# Tuning a nanobody against a stress-response A/B barrel protein

The target is a stress-response A/B barrel domain-containing protein.

Target sequence: MFEHLVAFKFNKTLPQEKQQELLDTLYAFKGQIPGIVELTAGINETEETGNIHGFTIGLRVTFEDRDSLQRYGPHPAHQQFVKLLDGIVDQVIVIDYPFQ

Starting nanobody sequence: QVQLQESGGGLVQAGGSLRLSCAASGNISSIYVMGWYRQAPGKEREFVAGILKDIAYYADSVKGRFTISRDNAKNTVYLQMNSLKPEDTAVYYCAAFVRSRYKLYWGQGTQVTVSS

In silico complex, binder last:
Amino acid sequence: MFEHLVAFKFNKTLPQEKQQELLDTLYAFKGQIPGIVELTAGINETEETGNIHGFTIGLRVTFEDRDSLQRYGPHPAHQQFVKLLDGIVDQVIVIDYPFQ
Amino acid sequence: QVQLQESGGGLVQAGGSLRLSCAASGNISSIYVMGWYRQAPGKEREFVAGILKDIAYYADSVKGRFTISRDNAKNTVYLQMNSLKPEDTAVYYCAAFVRSRYKLYWGQGTQVTVSS
């Protein structure tokens, strides 16, 4: 299997409605994008506040394999999510690794 | 920064064909996905087609009629549009997705008008 971990830092505080729209769109990926075994997304609620560094939304996608992850990027559902983020993202951290 | 230059739009009769081109320049190595969106009057800009390496994806409304392709030597992406319908009338935008910061770069758009 292959893990895809993402953390988002935005260039402004997002309204709750916008945050919910992003989370709903992310959760819909499992029904739309082939090869997703498991997906979770959420607002950063860490007690390690010195380690937030402005990252407020986390995403975890477990893929069946590397090929499924590669097909995820250009997939229309993911590209439409990218459009929702246009102009509001400051930084993104991505960590991809294989696991059993 | 990425610059995109579109060409190939115009007026065409229903059932006809057009080929759009989009040349990329600037920080080309940062581009993850290239593709096309379109915006009809009074509507939101919608995804049409995208390509990463040899993997192409299409909106359901254009599957079987449109083909996206790339020429790596020219850093250019093409959209071959066949069997055009009046519903395909829109401004077509080339887009480059840079995965860092989830940044979209846009061309200026090219008008496609399909007359009945």

All structures and binding changes here come from a computational model's assessment of each variant, not from measurement.

## The CDR2 and CDR3 aromatics

The first candidate makes the substitution Y57H in the nanobody's CDR2 loop (numbering is sequential along each chain). Tyr57 lies against the target's Pro74, His75 and Pro76 and hydrogen-bonds to the backbone of its Arg71.

The predicted effect is neutral, so tyrosine stays. Histidine covers the same proline-rich stretch but loses the hydrogen bond, which suggests that the ring matters more than the bond.

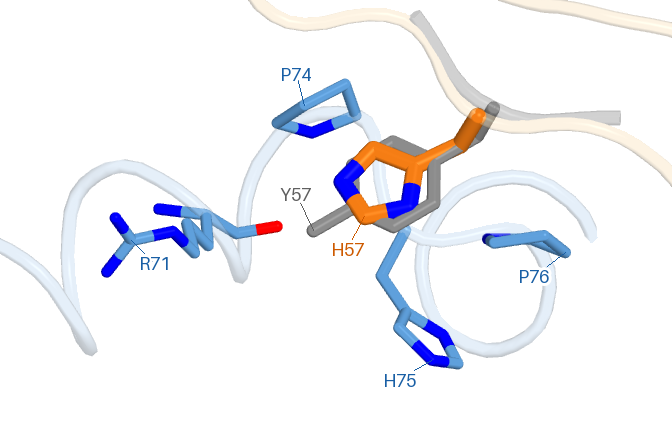
Y57H, with the old side chain in gray, the new one in orange, and target residues Arg71, Pro74, His75 and Pro76 in blue. Dashes in these pictures mark polar contacts in a single prediction; the text goes by what most predictions agree on, which may be fewer bonds.

In CDR3, Y102Q replaces a tyrosine that touches the target's Phe8, His78, Phe81, Val82, Leu85 and Val92 and hydrogen-bonds to His78.

Here the predicted effect is strongly negative, and the model can no longer place the nanobody reliably. A flexible, polar glutamine is probably a poor match for such a hydrophobic patch.

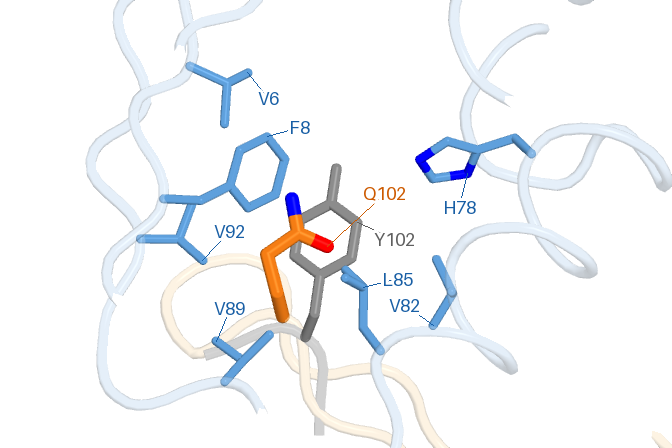
Y102Q among target residues including Phe8, His78, Val82, Leu85 and Val92.

Also in CDR3, F97D puts an aspartate in place of a phenylalanine that rests against the target's His78 and Val82.

The predicted effect is positive, making this the best design so far. Asp97 still touches Val82 and now hydrogen-bonds to the target's Gln79, whose amide may suit a small polar partner better than a ring. The interface shifts elsewhere too. The nanobody's Ile55 reaches the target's Arg71, while its Phe47 loses touch with Gln79, its Tyr37 gives up a hydrogen bond to the Gln79 backbone, and its Tyr102 no longer bonds to His78.

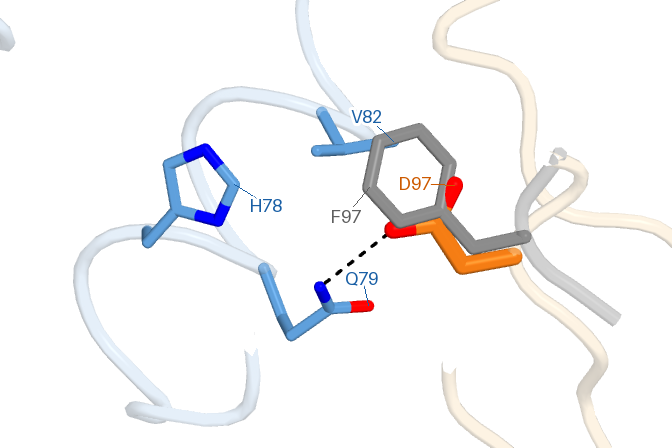
F97D beside target residues His78, Gln79 and Val82.

## CDR1 and CDR2 around the target's Gly73 and Pro74

With Asp97 carried forward, the next candidate is Y32T in CDR1, where the tyrosine leans on the target's Gly73.

Its predicted effect is strongly negative, leaving no dependable binding arrangement to inspect. Glycine exposes the backbone to a broad, flat ring, and threonine may be too short to cover that surface.

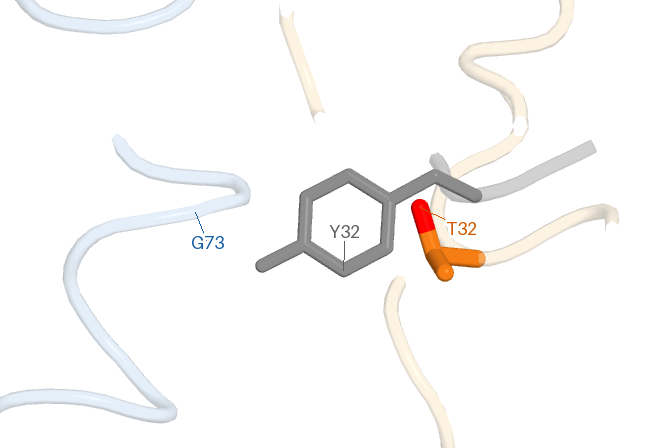
Y32T next to the target's Gly73.

One position along, V33F changes a valine that contacts the target's Pro74 and Gln79.

The result is a large negative predicted effect, with the nanobody's placement uncertain. Crowding is a plausible cause, since a space that suits a compact valine may not hold a phenyl ring.

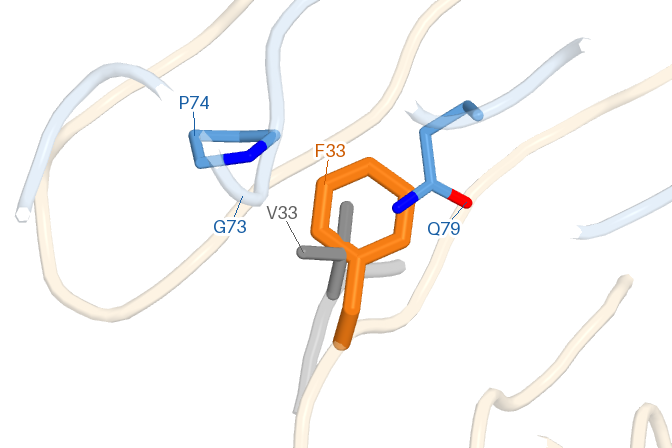
V33F with target residues Gly73, Pro74 and Gln79.

Y32N returns to the nanobody tyrosine that covers the target's Gly73, this time with asparagine.

The predicted effect is sharply negative, and the model finds no convincing way to dock the pair. Asparagine and threonine are both small and polar, so together they suggest that hydrogen-bonding ability cannot replace the ring's reach and surface.

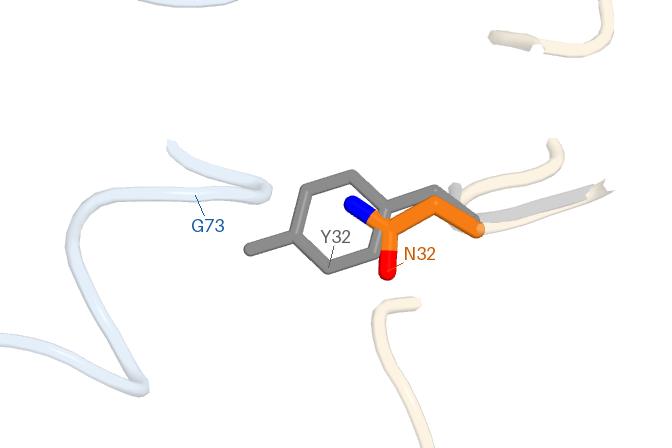
Y32N, overlaid on the earlier design's pose, near the target's Gly73.

In CDR2, L52W exchanges a leucine that touches the target's Pro74 for tryptophan.

This has a positive predicted effect, and Trp52 joins Asp97 in the best design so far. The larger ring keeps Pro74 and extends to Gln70 and Arg71 in the adjoining target helix. Aromatic rings often sit well against proline, and the wider coverage seems to outweigh the losses nearby: the nanobody's Ile55 parts from Arg71 and Pro74, and its Tyr57 loses the backbone hydrogen bond to Arg71.

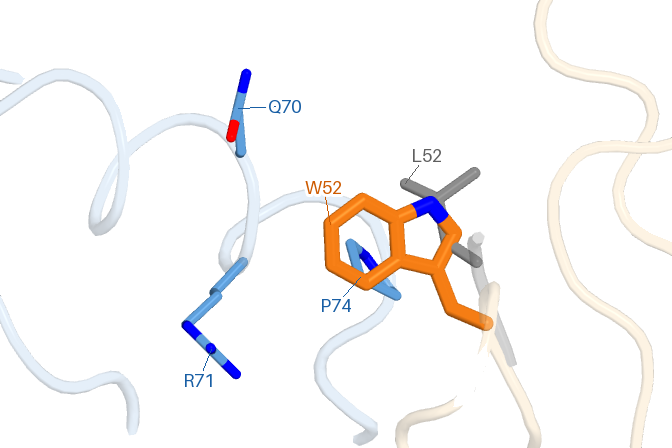
L52W alongside target residues Gln70, Arg71 and Pro74.

## The target's proline loop and the helix beyond it

The next candidate combines Y57F, Y102F and L104Y. In the best design so far, Tyr57 lies along the target's Pro74, His75 and Pro76, Tyr102 meets its Leu85 and Val92, and Leu104 touches its Val82 and Lys83.

Together they have a negative predicted effect and are set aside. Phe57 keeps the same neighbors, Phe102 trades Leu85 for the target's Val89, and Tyr104 adds a hydrogen bond to its Gln79. The nanobody's Trp52 also loses contact with the target's Arg71. This candidate alone cannot show which substitution is responsible.

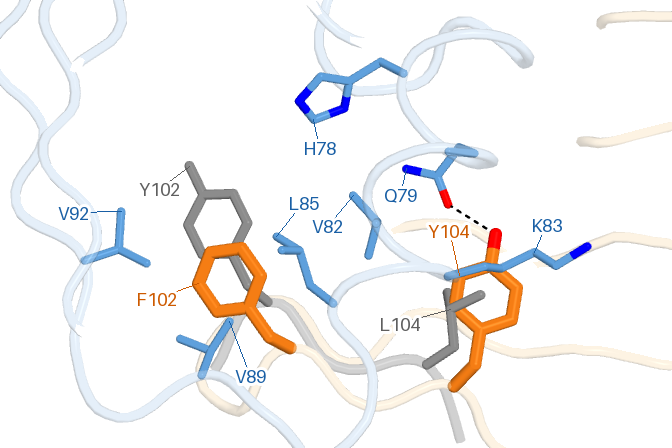
Y102F and L104Y with target residues including Gln79, Val82, Lys83, Leu85, Val89 and Val92.

Another combination spans all three binding loops with Y32K, Y57M and L104V. Tyr32 by now touches the target's Gly73 and Pro74, Tyr57 its Pro74 to Pro76 stretch, and Leu104 its Val82 and Lys83.

The predicted effect is strongly negative, and the modelled complex is too uncertain to read. Removing the Tyr32 ring could be enough, given the earlier results there, but the other substitutions may contribute.

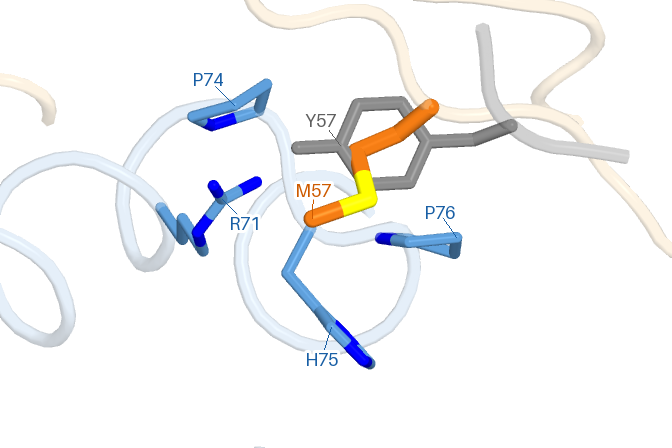
Y57M near target residues Arg71, Pro74, His75 and Pro76.

S100P alters a CDR3 serine that has no consistent contact with the target.

The predicted effect is again strongly negative, with no trustworthy placement of the nanobody, so serine stays. Contacts offer no explanation. Proline restricts the backbone, and with this set of neighboring residues it may favor a loop shape that fits poorly.

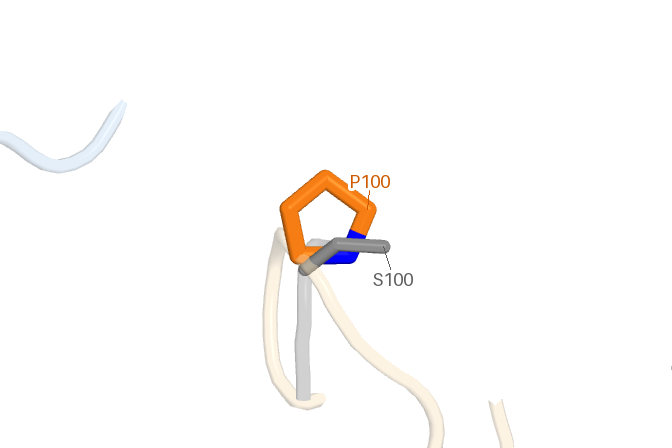
S100P, overlaid on the earlier design's pose, with no target residue close enough to draw.

L104Y is then tried by itself, replacing the leucine that sits against the target's Val82 and Lys83.

It has a negative predicted effect and is not kept. Tyrosine retains those contacts and hydrogen-bonds to the target's Gln79, so the contacts do not explain the decline. An added hydrogen bond is no guarantee of a better prediction.

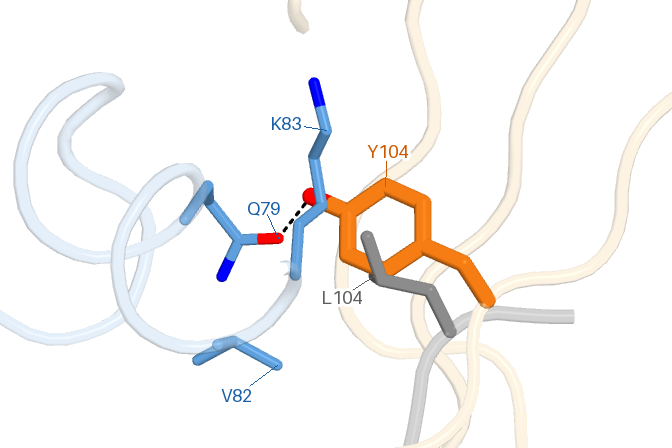
L104Y beside target residues Gln79, Val82 and Lys83.

Back in CDR2, Y57W enlarges the ring that lies along the target's Pro74, His75 and Pro76.

A large negative predicted effect follows. Tryptophan touches the same residues, and the nanobody's Tyr102 even gains contact with the target's Val82, so the cause is not evident. Since histidine is tolerated at position 57, one inference is that the site prefers a single ring to a bulky fused one.

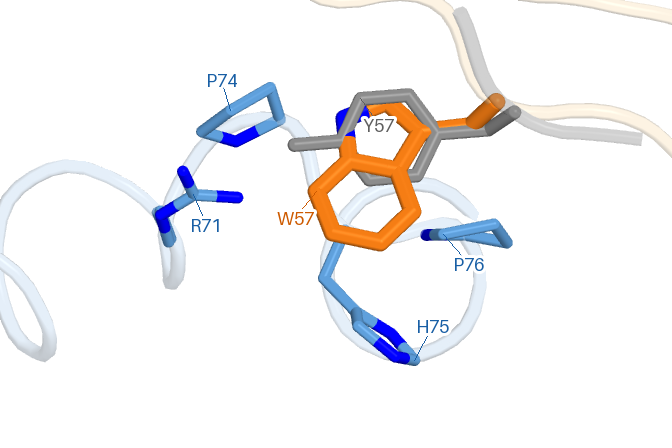
Y57W with target residues Arg71, Pro74, His75 and Pro76.

## CDR3 and the target surface from His78 to Val92

V33L, R101N and Y102V arrive together. Val33 touches the target's Pro74 and Gln79, Arg101 has no regular partner in the best design so far, and Tyr102 meets the target's Leu85 and Val92.

The combined predicted effect is negative, and none is carried forward. Leu33 keeps its predecessor's contacts, Asn101 reaches the target's His78, and Val102 adds its Val89. Elsewhere, the nanobody's Phe47 regains Gln79, Asp97 no longer nestles against that residue, and Trp52 loses the target's Arg71. Extra bulk at position 33 or the missing ring at 102 might be the cost, but their effects cannot be separated.

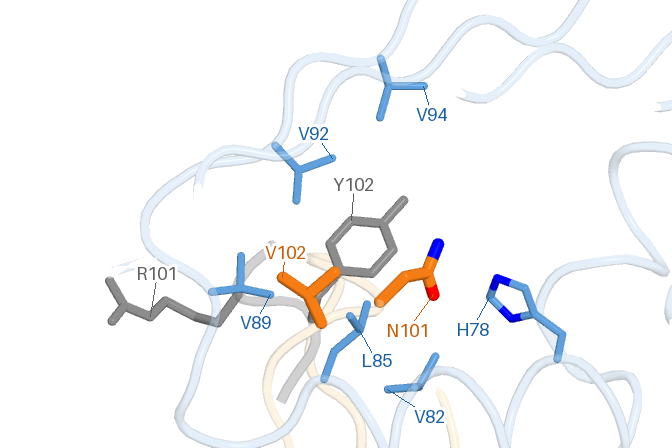
Y102V and R101N with target residues including His78, Leu85, Val89 and Val92.

The next candidate brings together Y57F, S100P and L104Y. Tyr57 lies on the target's Pro74 to Pro76 stretch, Ser100 has no lasting target contact, and Leu104 touches the target's Val82 and Lys83.

The predicted effect is positive, and all three enter the best design so far, even though S100P and L104Y are each negative alone. Phe57 adds contact with the target's Arg71, while Pro100 still has no steady partner. Tyr104 keeps Val82 and Lys83, hydrogen-bonds to the target's Gln79, and now reaches its Asp86, where it also forms a backbone hydrogen bond. The nanobody's Asp97 and Tyr102 both gain Val82, and Ile55 picks up Arg71 as Trp52 lets it go.

One reading is that proline shapes CDR3 in a way that seats tyrosine at 104 but does not suit leucine. Phe57 arrives at the same time, however, so the gain belongs to the combination.

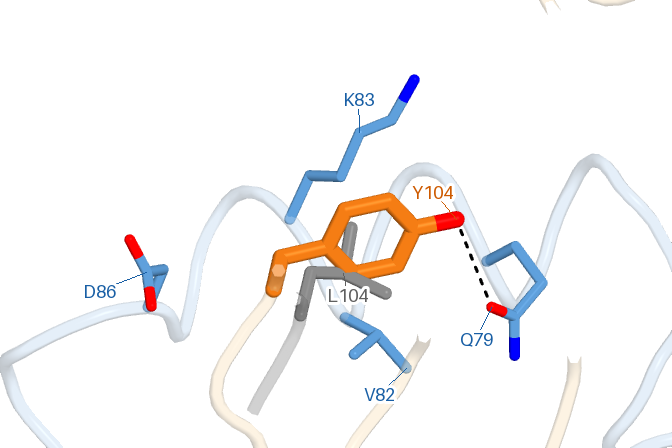
L104Y with target residues Gln79, Val82, Lys83 and Asp86.

On this background, Y102F removes the hydroxyl from a tyrosine surrounded by the target's Val82, Leu85, Val89 and Val92.

This too has a positive predicted effect and becomes the best design so far. Phenylalanine keeps the same contacts, and the nonpolar patch probably prefers a plain ring to one whose hydroxyl has no bond to the target. The sequence now differs from the earlier Y57F, Y102F and L104Y candidate only by Pro100, so the proline that hurts the prediction alone helps it in this company.

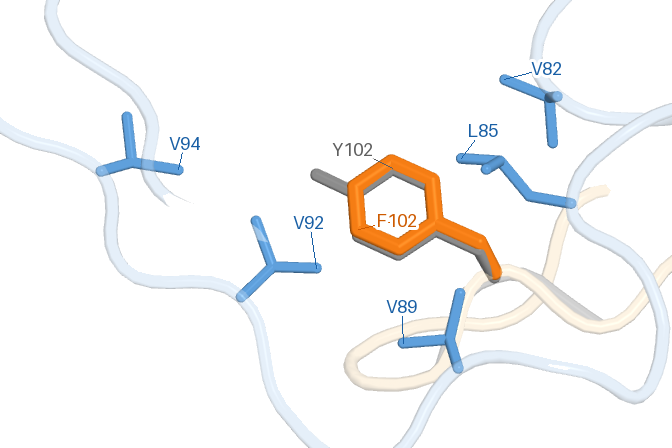
Y102F among target residues Val82, Leu85, Val89, Val92 and Val94.

Y104P replaces the tyrosine that touches the target's Val82, Lys83 and Asp86, with a hydrogen bond to Gln79 and a backbone hydrogen bond to Asp86.

The predicted effect is strongly negative, so Tyr104 stays. Proline still touches Lys83 and Asp86 but loses Val82 and the hydrogen bonds. The nanobody's Phe57 loses the target's Arg71 and its Asp97 loses Val82, although its Tyr37 gains a hydrogen bond to Lys83. Proline has neither tyrosine's reach nor a backbone NH to donate, which likely unsettles this part of CDR3.

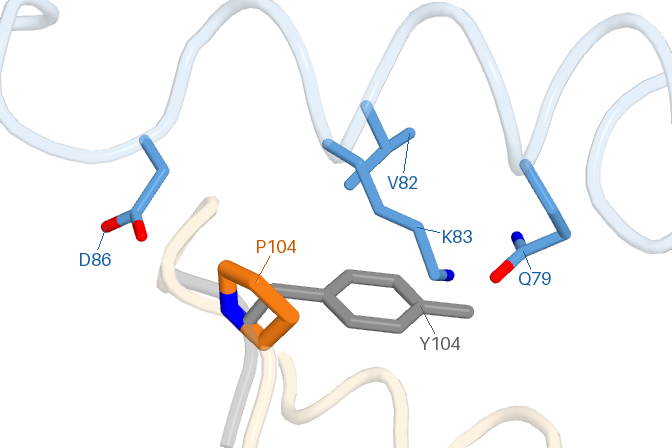
Y104P beside target residues Gln79, Val82, Lys83 and Asp86.

## The whole interface

The best design overall carries L52W, Y57F, F97D, S100P, Y102F and L104Y. Relative to the start, their predicted effect is strongly positive, and the interface is modelled with confidence.

Final nanobody sequence: QVQLQESGGGLVQAGGSLRLSCAASGNISSIYVMGWYRQAPGKEREFVAGIWKDIAFYADSVKGRFTISRDNAKNTVYLQMNSLKPEDTAVYYCAADVRPRFKYYWGQGTQVTVSS

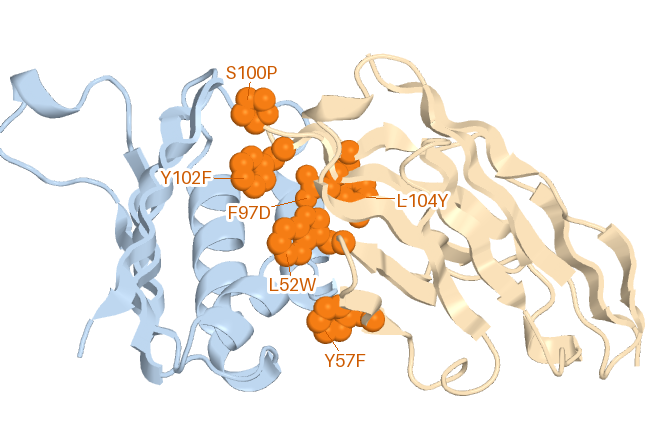
The final complex, with the target in pale blue, the nanobody in pale orange, and side chains that differ from the start as orange spheres.

Along the target's Gln70 to Pro76 stretch, the predictions favor aromatic rings sized to their sites: tyrosine at nanobody position 32 over Gly73, tryptophan at 52 against Gln70 and Pro74, and a single ring at 57 along the prolines. Position 33 does best as a compact valine.

From the target's Gln79 to Val92, they favor aspartate at nanobody position 97 to bond with Gln79, and phenylalanine at 102 for the hydrophobic patch. Tyrosine at 104 and proline at 100 are favored as a package, together with Phe57. Around them, the nanobody's Lys103 forms a modelled salt bridge with the target's Asp86, Arg101 bonds to the backbone of its Asp90, and framework residues Tyr37 and Trp106 rest against its Lys83.

The predictions argue against small polar residues at nanobody position 32, phenylalanine at 33, tryptophan at 57, glutamine at 102 and proline at 104. They also discourage taking S100P or L104Y alone, since the value of these CDR3 substitutions depends on what accompanies them.